# Fitting an antibody to a DUF4275 family protein

This site on a DUF4275 family protein from an unclassified Exiguobacterium poses a mixed chemical problem. Charged and greasy side chains lie close together across helices, loops and a strand, so a binder must cover nonpolar surface while finding partners for the polar groups it buries.

Target sequence: MEQLIRQLTFKRVGVTLVESGGRLLRERWRNTFLDEGRQVRPFLWEQLLESDVKGTKADDAFNRAKTWKCYLFFESSTDIAILDFSQSKLVKRSDFVVWESEYADLYIVDEHMTWTYVVPHEQEYGPYFIKRIKGEPK

Starting antibody Fv: VH: QVQLQQSGGGLVQPGGSMKIFCAASGFTFKFADMDWVRQSPEKGLEWVAEIQNKINDYETYYAESVKGRFTITRDDSKSRMSLQMNSLRAEDTGIYYCSGYQDDITYWGQGTTVTVSS VL: DIQLTQTPLSLPVSLGDQASISCRSSQSSLIIIVIKFIHWYLQKPGQSPKLLIYKASNRASGVPDRFSGSGSGTDFTLKISSVEAEDLGVYFCSQRLGPITFGGGTKLEIK

Folding the sequences together gives this model.
């Protein structure tokens, strides 16, 4: 966690740690962004709805979509954070890469669950950006 | 055994330039974040600059007091970090330590003295 | 940047005494919780700083059990249960949640 906060602070991202509440956030996220046909896969990022927005295109989309209030949660940790990008520099995948396995798979979502930015621990996959338009089928 | 061996330093006139070096052994340098920290009687320990490892794209960060004047670089093939210091001021005088960070452990070099004086 | 304020600046002790050193952090507009991420260093005379405690309470390799770290809110404490001659020097707290900052130092010295 320290390394991640350090990297985000250098990019002028505000970070507020929250010790609980990740279960409800995770459940809302799952109901919005996962493909039911892929739920046998072991990691949440393997279960995502299909998206053409990945790699550097995902970074670009995230930089256009990020706001003053986004939620951060993890595959293996129950920790969550609130992220404020209102004064931030541009970010890229490498700003979210950390050594601690507990925090190596991470998920960022806007307050209203309209988009998510997803960084898998495996370098050959992602990052992914997925946007949900109101009323659009999954 | 981890060692950070520093070299360079000495006396320089105000407005002058100097380069100092740090050579690492005993750990996997390419996975370490590397820093310069200076020490003076007036300011104590003061962070100067950081260069991150390859996984974080070798990002560099500088203290405001040195930004634009100092340049941190690294060469992973030689396990070496360098600090180029330009437009030196009397306030830059101090003992400069190289520091390596890996897996929650911080390692320190022996320090080298930089004196900026007429 | 997160500022760290150490007290006392000088701590004269007798060998075998308990010693206690305090570090207080400012809150950052970017970071609200610092408590788990304070590090402690010892700088012995004529030497570079050496890591003593990381992430508030974890002893670095080779650090004796007489050293312990703790924190509550923005206040952090390093304790030495029984001071030995090799413990003399200047103690610094530090954080690395952004630009690295250090406390002003506490000199542990024999009466």

Every structure and binding outcome here comes from computation, not experiment. Numbering is sequential along each chain. The parent sequence is the best design so far, and edits carry forward only where stated.

## Design 1: light-chain L30F/F37Y

In CDR-L1, L30 touches target R12 and G14 and pairs backbones with V15, while light-chain F37 covers target E2 and I5. Tighter or looser binding after L30F/F37Y?

Result: Neither, really, in the prediction. The new phenylalanine meets target V15, and the tyrosine target M1 and E2, apparently an even trade.

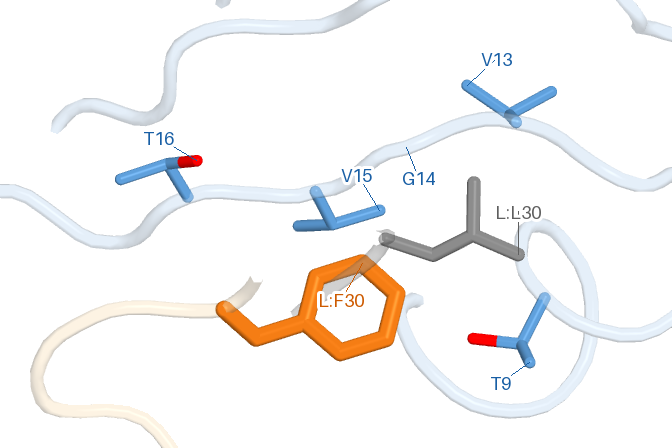
Light-chain L30F near target G14 and V15, with the old binder overlaid on the new pose (old side chain gray, new orange, target blue). In every panel, a dashed line is a polar contact in that particular model; the description keeps to bonds found in a majority of the models.

## Design 2: heavy-chain N56W, light-chain L30V/L97Y

Heavy-chain N56, in CDR-H2, hydrogen-bonds to target Q7 and the S94 and V97 backbones. Light-chain L30 meets the target strand, and L97, in CDR-L3, contacts target E2, I5 and T9. Are these edits expected to increase affinity?

Result: No; a large decrease is expected. No reliable pose emerges, perhaps because the added rings lack room.

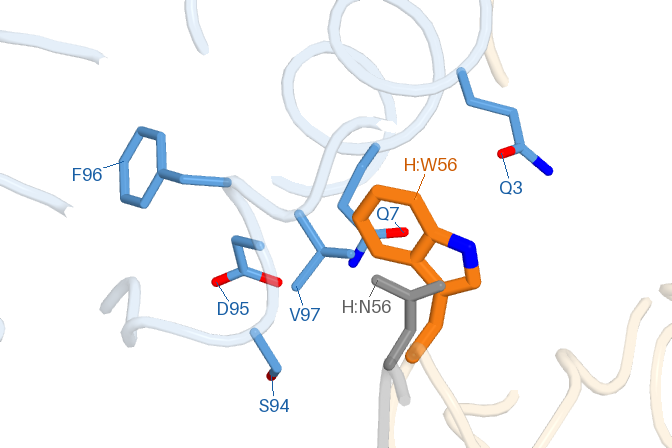
Heavy-chain N56W near target Q7, S94 and V97.

## Design 3: heavy-chain N56V, light-chain L30V

Valine replaces both the hydrogen-bonding asparagine and the strand-facing leucine. Would swapping the parent sequence for this variant improve our hit?

Result: No, a predicted setback. Neither valine makes much contact, and light-chain I31 and I32 leave target T9 and T16. Weakening two patches at once may be responsible.

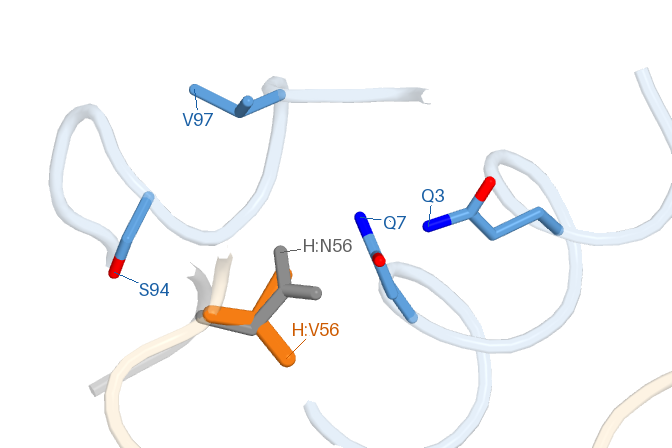
Heavy-chain N56V near target Q7, S94 and V97.

## Design 4: light-chain I31L/G98V

I31 rests against target T9, and the backbone of G98, in CDR-L3, hydrogen-bonds to target R6. Could I31L/G98V give a tighter hold?

Result: No, a far looser hold is predicted. The pose is uncertain, but valine may crowd the target helix where glycine fits.

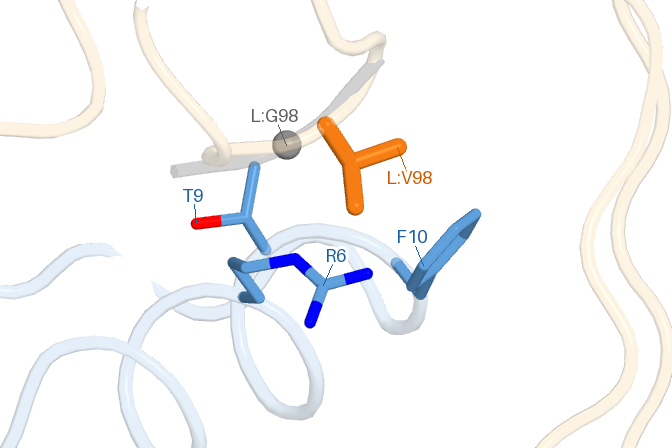
Light-chain G98V near target R6, T9 and F10.

## Design 5: heavy-chain F31W/N53E

F31, in CDR-H1, lies against target W99, which heavy-chain N53 only grazes. Could F31W/N53E cost the binder some grip?

Result: No, the modelled grip stays about as before. Neither new residue engages target W99 appreciably, suggesting that this aromatic contact is dispensable.

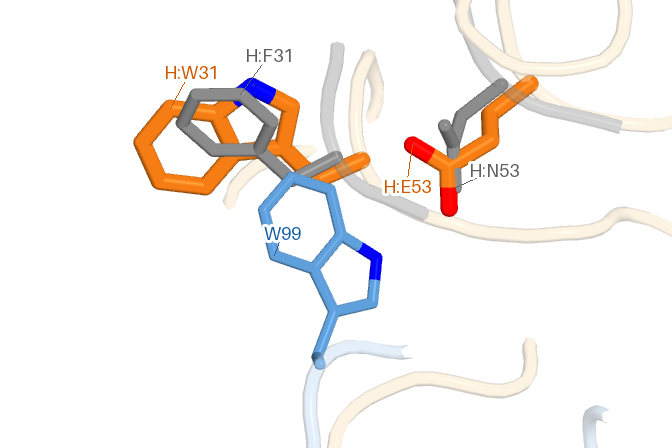
Heavy-chain F31W/N53E near target W99.

## Design 6: heavy-chain E59Y, light-chain I32Y

Heavy-chain E59 forms a salt bridge with target K92, and light-chain I32 touches target T16. Does this variant bind less or more avidly than the parent sequence?

Result: Less avidly, by prediction. Heavy-chain Y59 reaches target K11 and K92 but offers no charge, while light-chain Y32 and L30 lose the strand. Either loss could matter.

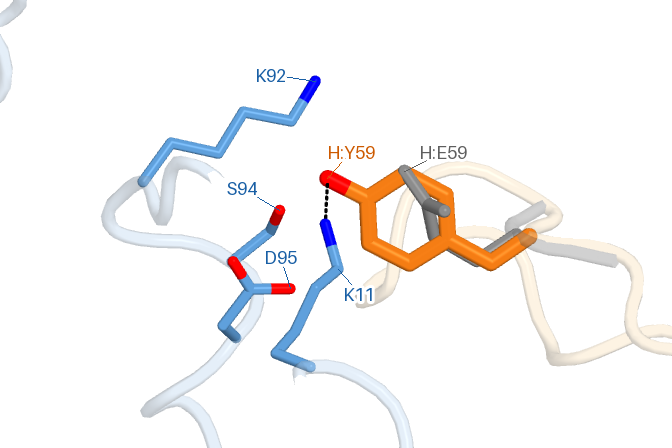
Heavy-chain E59Y near target K11 and K92.

## Design 7: heavy-chain F31K, light-chain I32T

Polar residues replace the phenylalanine on target W99 and the isoleucine on target T16. Tighter or looser binding after these edits?

Result: Tighter, as modelled, and this becomes the parent sequence. The lysine only brushes W99. The threonine keeps the T16 contact and adds a backbone hydrogen bond with target V15. Better strand pairing is a plausible cause, though neither edit is tested alone.

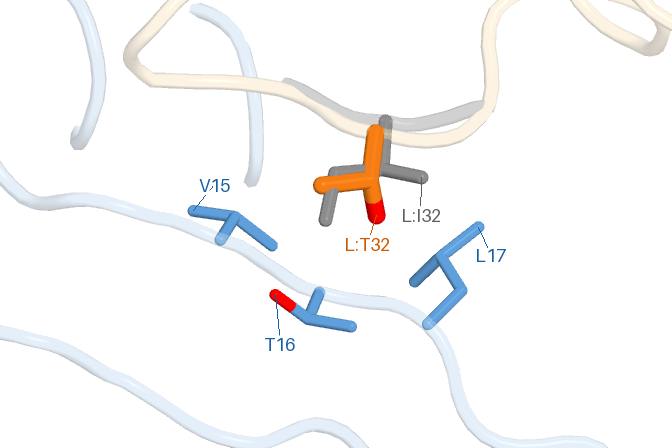
Light-chain I32T near target V15, T16 and L17.

## Design 8: light-chain I31M/F37Y/G98A

I31 now touches target I5 and T9; F37 covers target M1, E2, I5 and L17; G98 bonds to target R6. Is I31M/F37Y/G98A expected to increase affinity?

Result: No; a decrease is expected. The methionine disengages and the tyrosine misses L17. The alanine meets target T9 and F10 as light-chain L97 and P99 lose them, so even a methyl group may displace its neighbours.

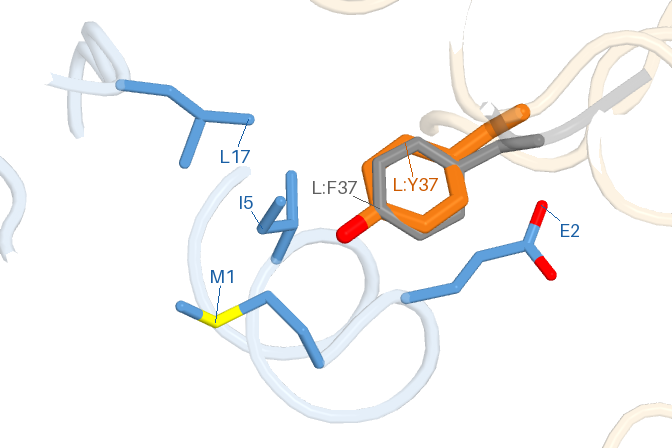
Light-chain F37Y near target M1, E2, I5 and L17.

## Design 9: heavy-chain D57Q, light-chain I31W/L97E

Heavy-chain D57 forms a salt bridge with target K92 and a hydrogen bond with S94. Light-chain I31 and L97 both cover target I5. Would adopting this variant improve our hit?

Result: No, a large predicted setback. Without a dependable pose, one can only suspect the lost charge pair, the bulky tryptophan, or repulsion between the glutamate and target E2.

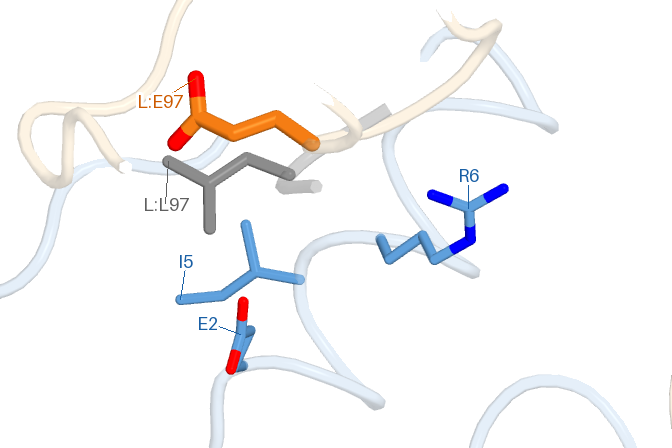
Light-chain L97E near target E2, I5 and R6.

## Design 10: light-chain L97M/P99T

L97 contacts target E2, I5 and T9, and P99 sits against target F10. Could L97M/P99T give a tighter hold?

Result: No, the computed hold is much looser. The methionine loses E2 and the threonine scarcely reaches F10. Removing proline may sacrifice both packing and loop rigidity.

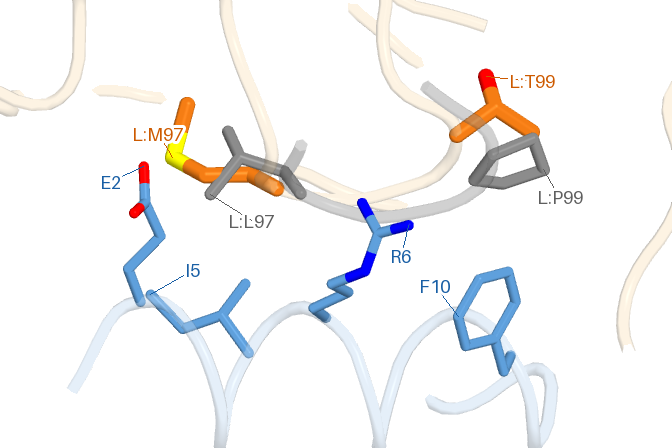
Light-chain L97M/P99T near target I5 and F10.

## Design 11: heavy-chain T106L, light-chain R96T/G98L

Heavy-chain T106, in CDR-H3, makes no lasting contact; the light-chain R96 and G98 backbones both bond to target R6. Could these edits cost some grip?

Result: Yes, the predicted grip loosens sharply. Light-chain T96 keeps its bond, but L98 loses its own and meets target F10, which heavy-chain W47 releases. Crowding seems likely. Heavy-chain L106 remains uninvolved.

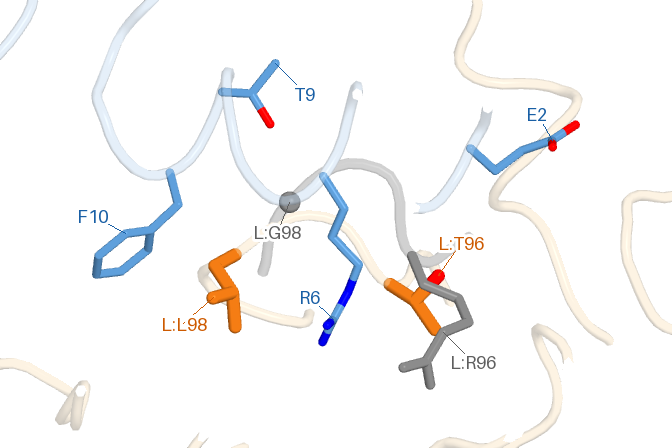
Light-chain R96T/G98L near target R6 and F10.

## Design 12: heavy-chain D57T/E59T

Both CDR-H2 acids pair with target K92, and E59 also pairs with target K11. Does D57T/E59T bind less or more avidly than the parent sequence?

Result: Less avidly, the model predicts. The threonines make almost no contact, and the missing salt bridges probably explain the decline.

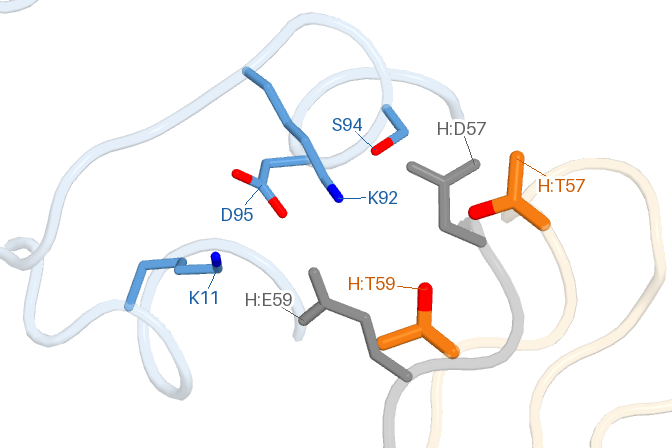
Heavy-chain D57T/E59T near target K11, K92 and S94.

## Design 13: heavy-chain K31R/Y101L, light-chain L30F

Heavy-chain K31 grazes target W99, and Y101, in CDR-H3, hydrogen-bonds to target E2. Light-chain L30 touches target R12 and G14. Tighter or looser binding after these edits?

Result: Tighter, by prediction, and this becomes the parent sequence. The arginine lies against W99 and the phenylalanine adds target V13. The new leucine makes no lasting contact, but light-chain R96 gains a salt bridge with E2. Any of these changes may contribute.

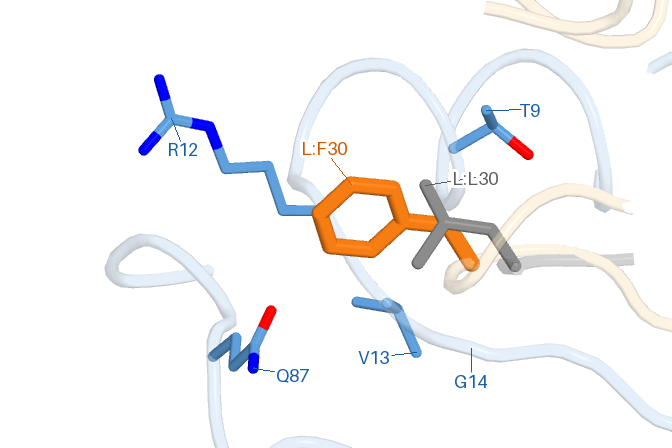
Light-chain L30F near target R12, V13 and G14.

## Design 14: light-chain F30Y/L97V/I100L

F30 spans target R12 to V15, L97 contacts target I5 and T9, and I100 skims target R6. Is F30Y/L97V/I100L expected to increase affinity?

Result: No; little change is expected. Valine preserves the I5 and T9 contacts, while the tyrosine and new leucine disengage. The contacts do not explain why this costs so little.

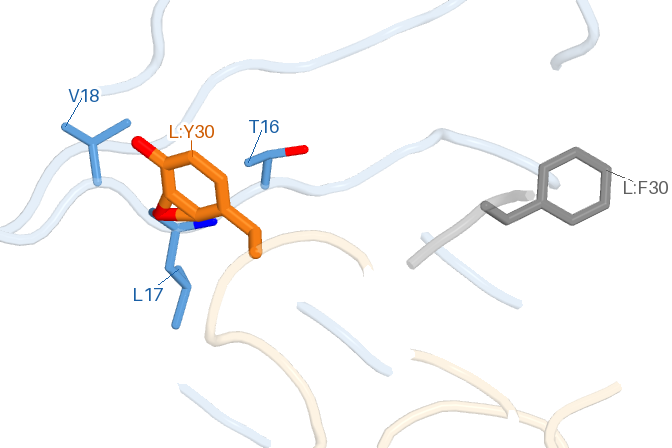
Light-chain F30Y near target T16, L17 and V18, with the old binder overlaid on the new pose.

## Design 15: heavy-chain I55V/D57S, light-chain G98M

Heavy-chain I55 covers target V97, V98 and W99, and D57 engages target K92 and S94. Light-chain G98 skirts target R6, T9 and F10. Would switching to this variant improve our hit?

Result: No, a severe setback is predicted. No trustworthy pose results; reduced packing, lost charge and a crowded CDR-L3 are all candidates.

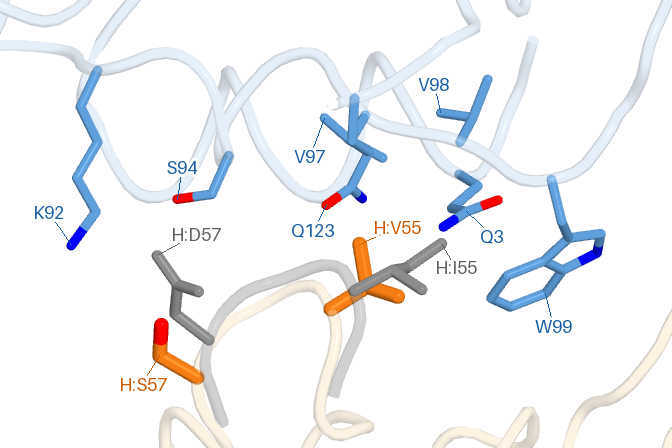
Heavy-chain I55V/D57S near target K92, S94, V97 and W99.

## Design 16: light-chain F30D/T32N/R96T

F30 covers target R12 to G14, T32 hydrogen-bonds to target T16, and R96 pairs with target E2. Could F30D/T32N/R96T give a tighter hold?

Result: No, the modelled hold stays similar. Those contacts disappear, but light-chain T96 and heavy-chain L101 reach target R6, and light-chain I33 meets target V15, possibly compensating.

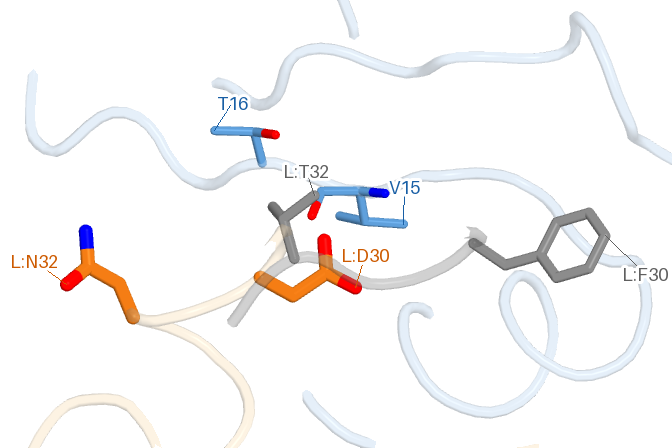
Light-chain F30D/T32N near target V15 and T16, with the old binder overlaid on the new pose.

## Design 17: light-chain I38L/R96N

I38, in CDR-L1, has no stable target contact, while R96 forms the salt bridge with target E2. Could I38L/R96N cost some grip?

Result: Yes, the predicted grip loosens. The asparagine hardly reaches E2 and the leucine stays uninvolved. Design 16 tolerates losing the same bridge, so charge alone is an incomplete explanation.

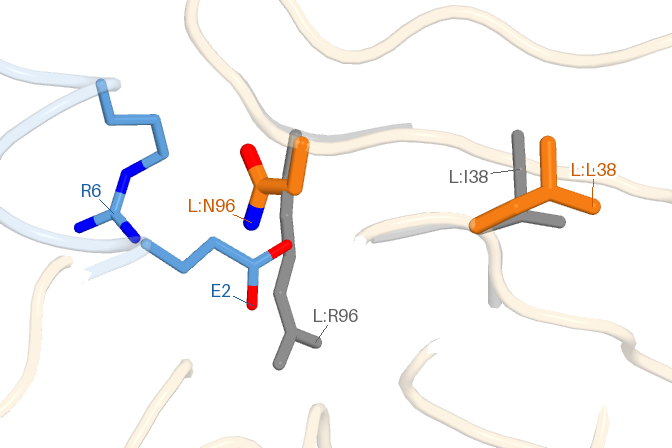
Light-chain I38L/R96N near target E2 and R6.

## What this target wants

Design 13 is predicted to bind best, differing from the start by heavy-chain F31R/Y101L and light-chain L30F/I32T.

Final sequence: VH: QVQLQQSGGGLVQPGGSMKIFCAASGFTFKRADMDWVRQSPEKGLEWVAEIQNKINDYETYYAESVKGRFTITRDDSKSRMSLQMNSLRAEDTGIYYCSGLQDDITYWGQGTTVTVSS VL: DIQLTQTPLSLPVSLGDQASISCRSSQSSFITIVIKFIHWYLQKPGQSPKLLIYKASNRASGVPDRFSGSGSGTDFTLKISSVEAEDLGVYFCSQRLGPITFGGGTKLEIK

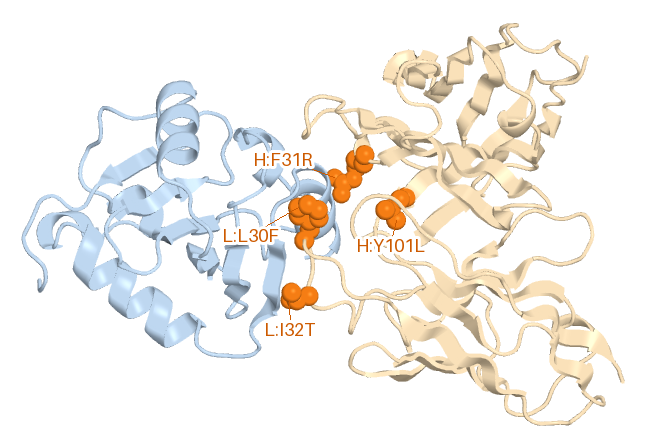
The final complex, with the target pale blue, the binder pale orange and side chains that differ from the start as orange spheres.

Because the edits come in groups, preferences at single positions remain inferences. On the heavy-chain side, the predictions favor acids at 57 and 59 facing target K92, a small polar N56, and a nonpolar I55 against target V97 to W99. Heavy-chain E50, W47 and Y61, never edited, supply a salt bridge to target R6 and aromatic cover for target F10.

On the light-chain side, they favor isoleucine at 31 and leucine or valine at 97 against target I5, glycine at 98, and proline at 99 against target F10. Light-chain T32 offers hydrogen bonding to the target strand, and R96 complements target E2. Light-chain 30 and heavy-chain 31 appear more forgiving.

The predictions argue against neutralizing the CDR-H2 acids, making heavy-chain 56 hydrophobic, or putting a ring or acid at light-chain 97. Most consistently, every design that adds a side chain at light-chain 98 is predicted to bind less well.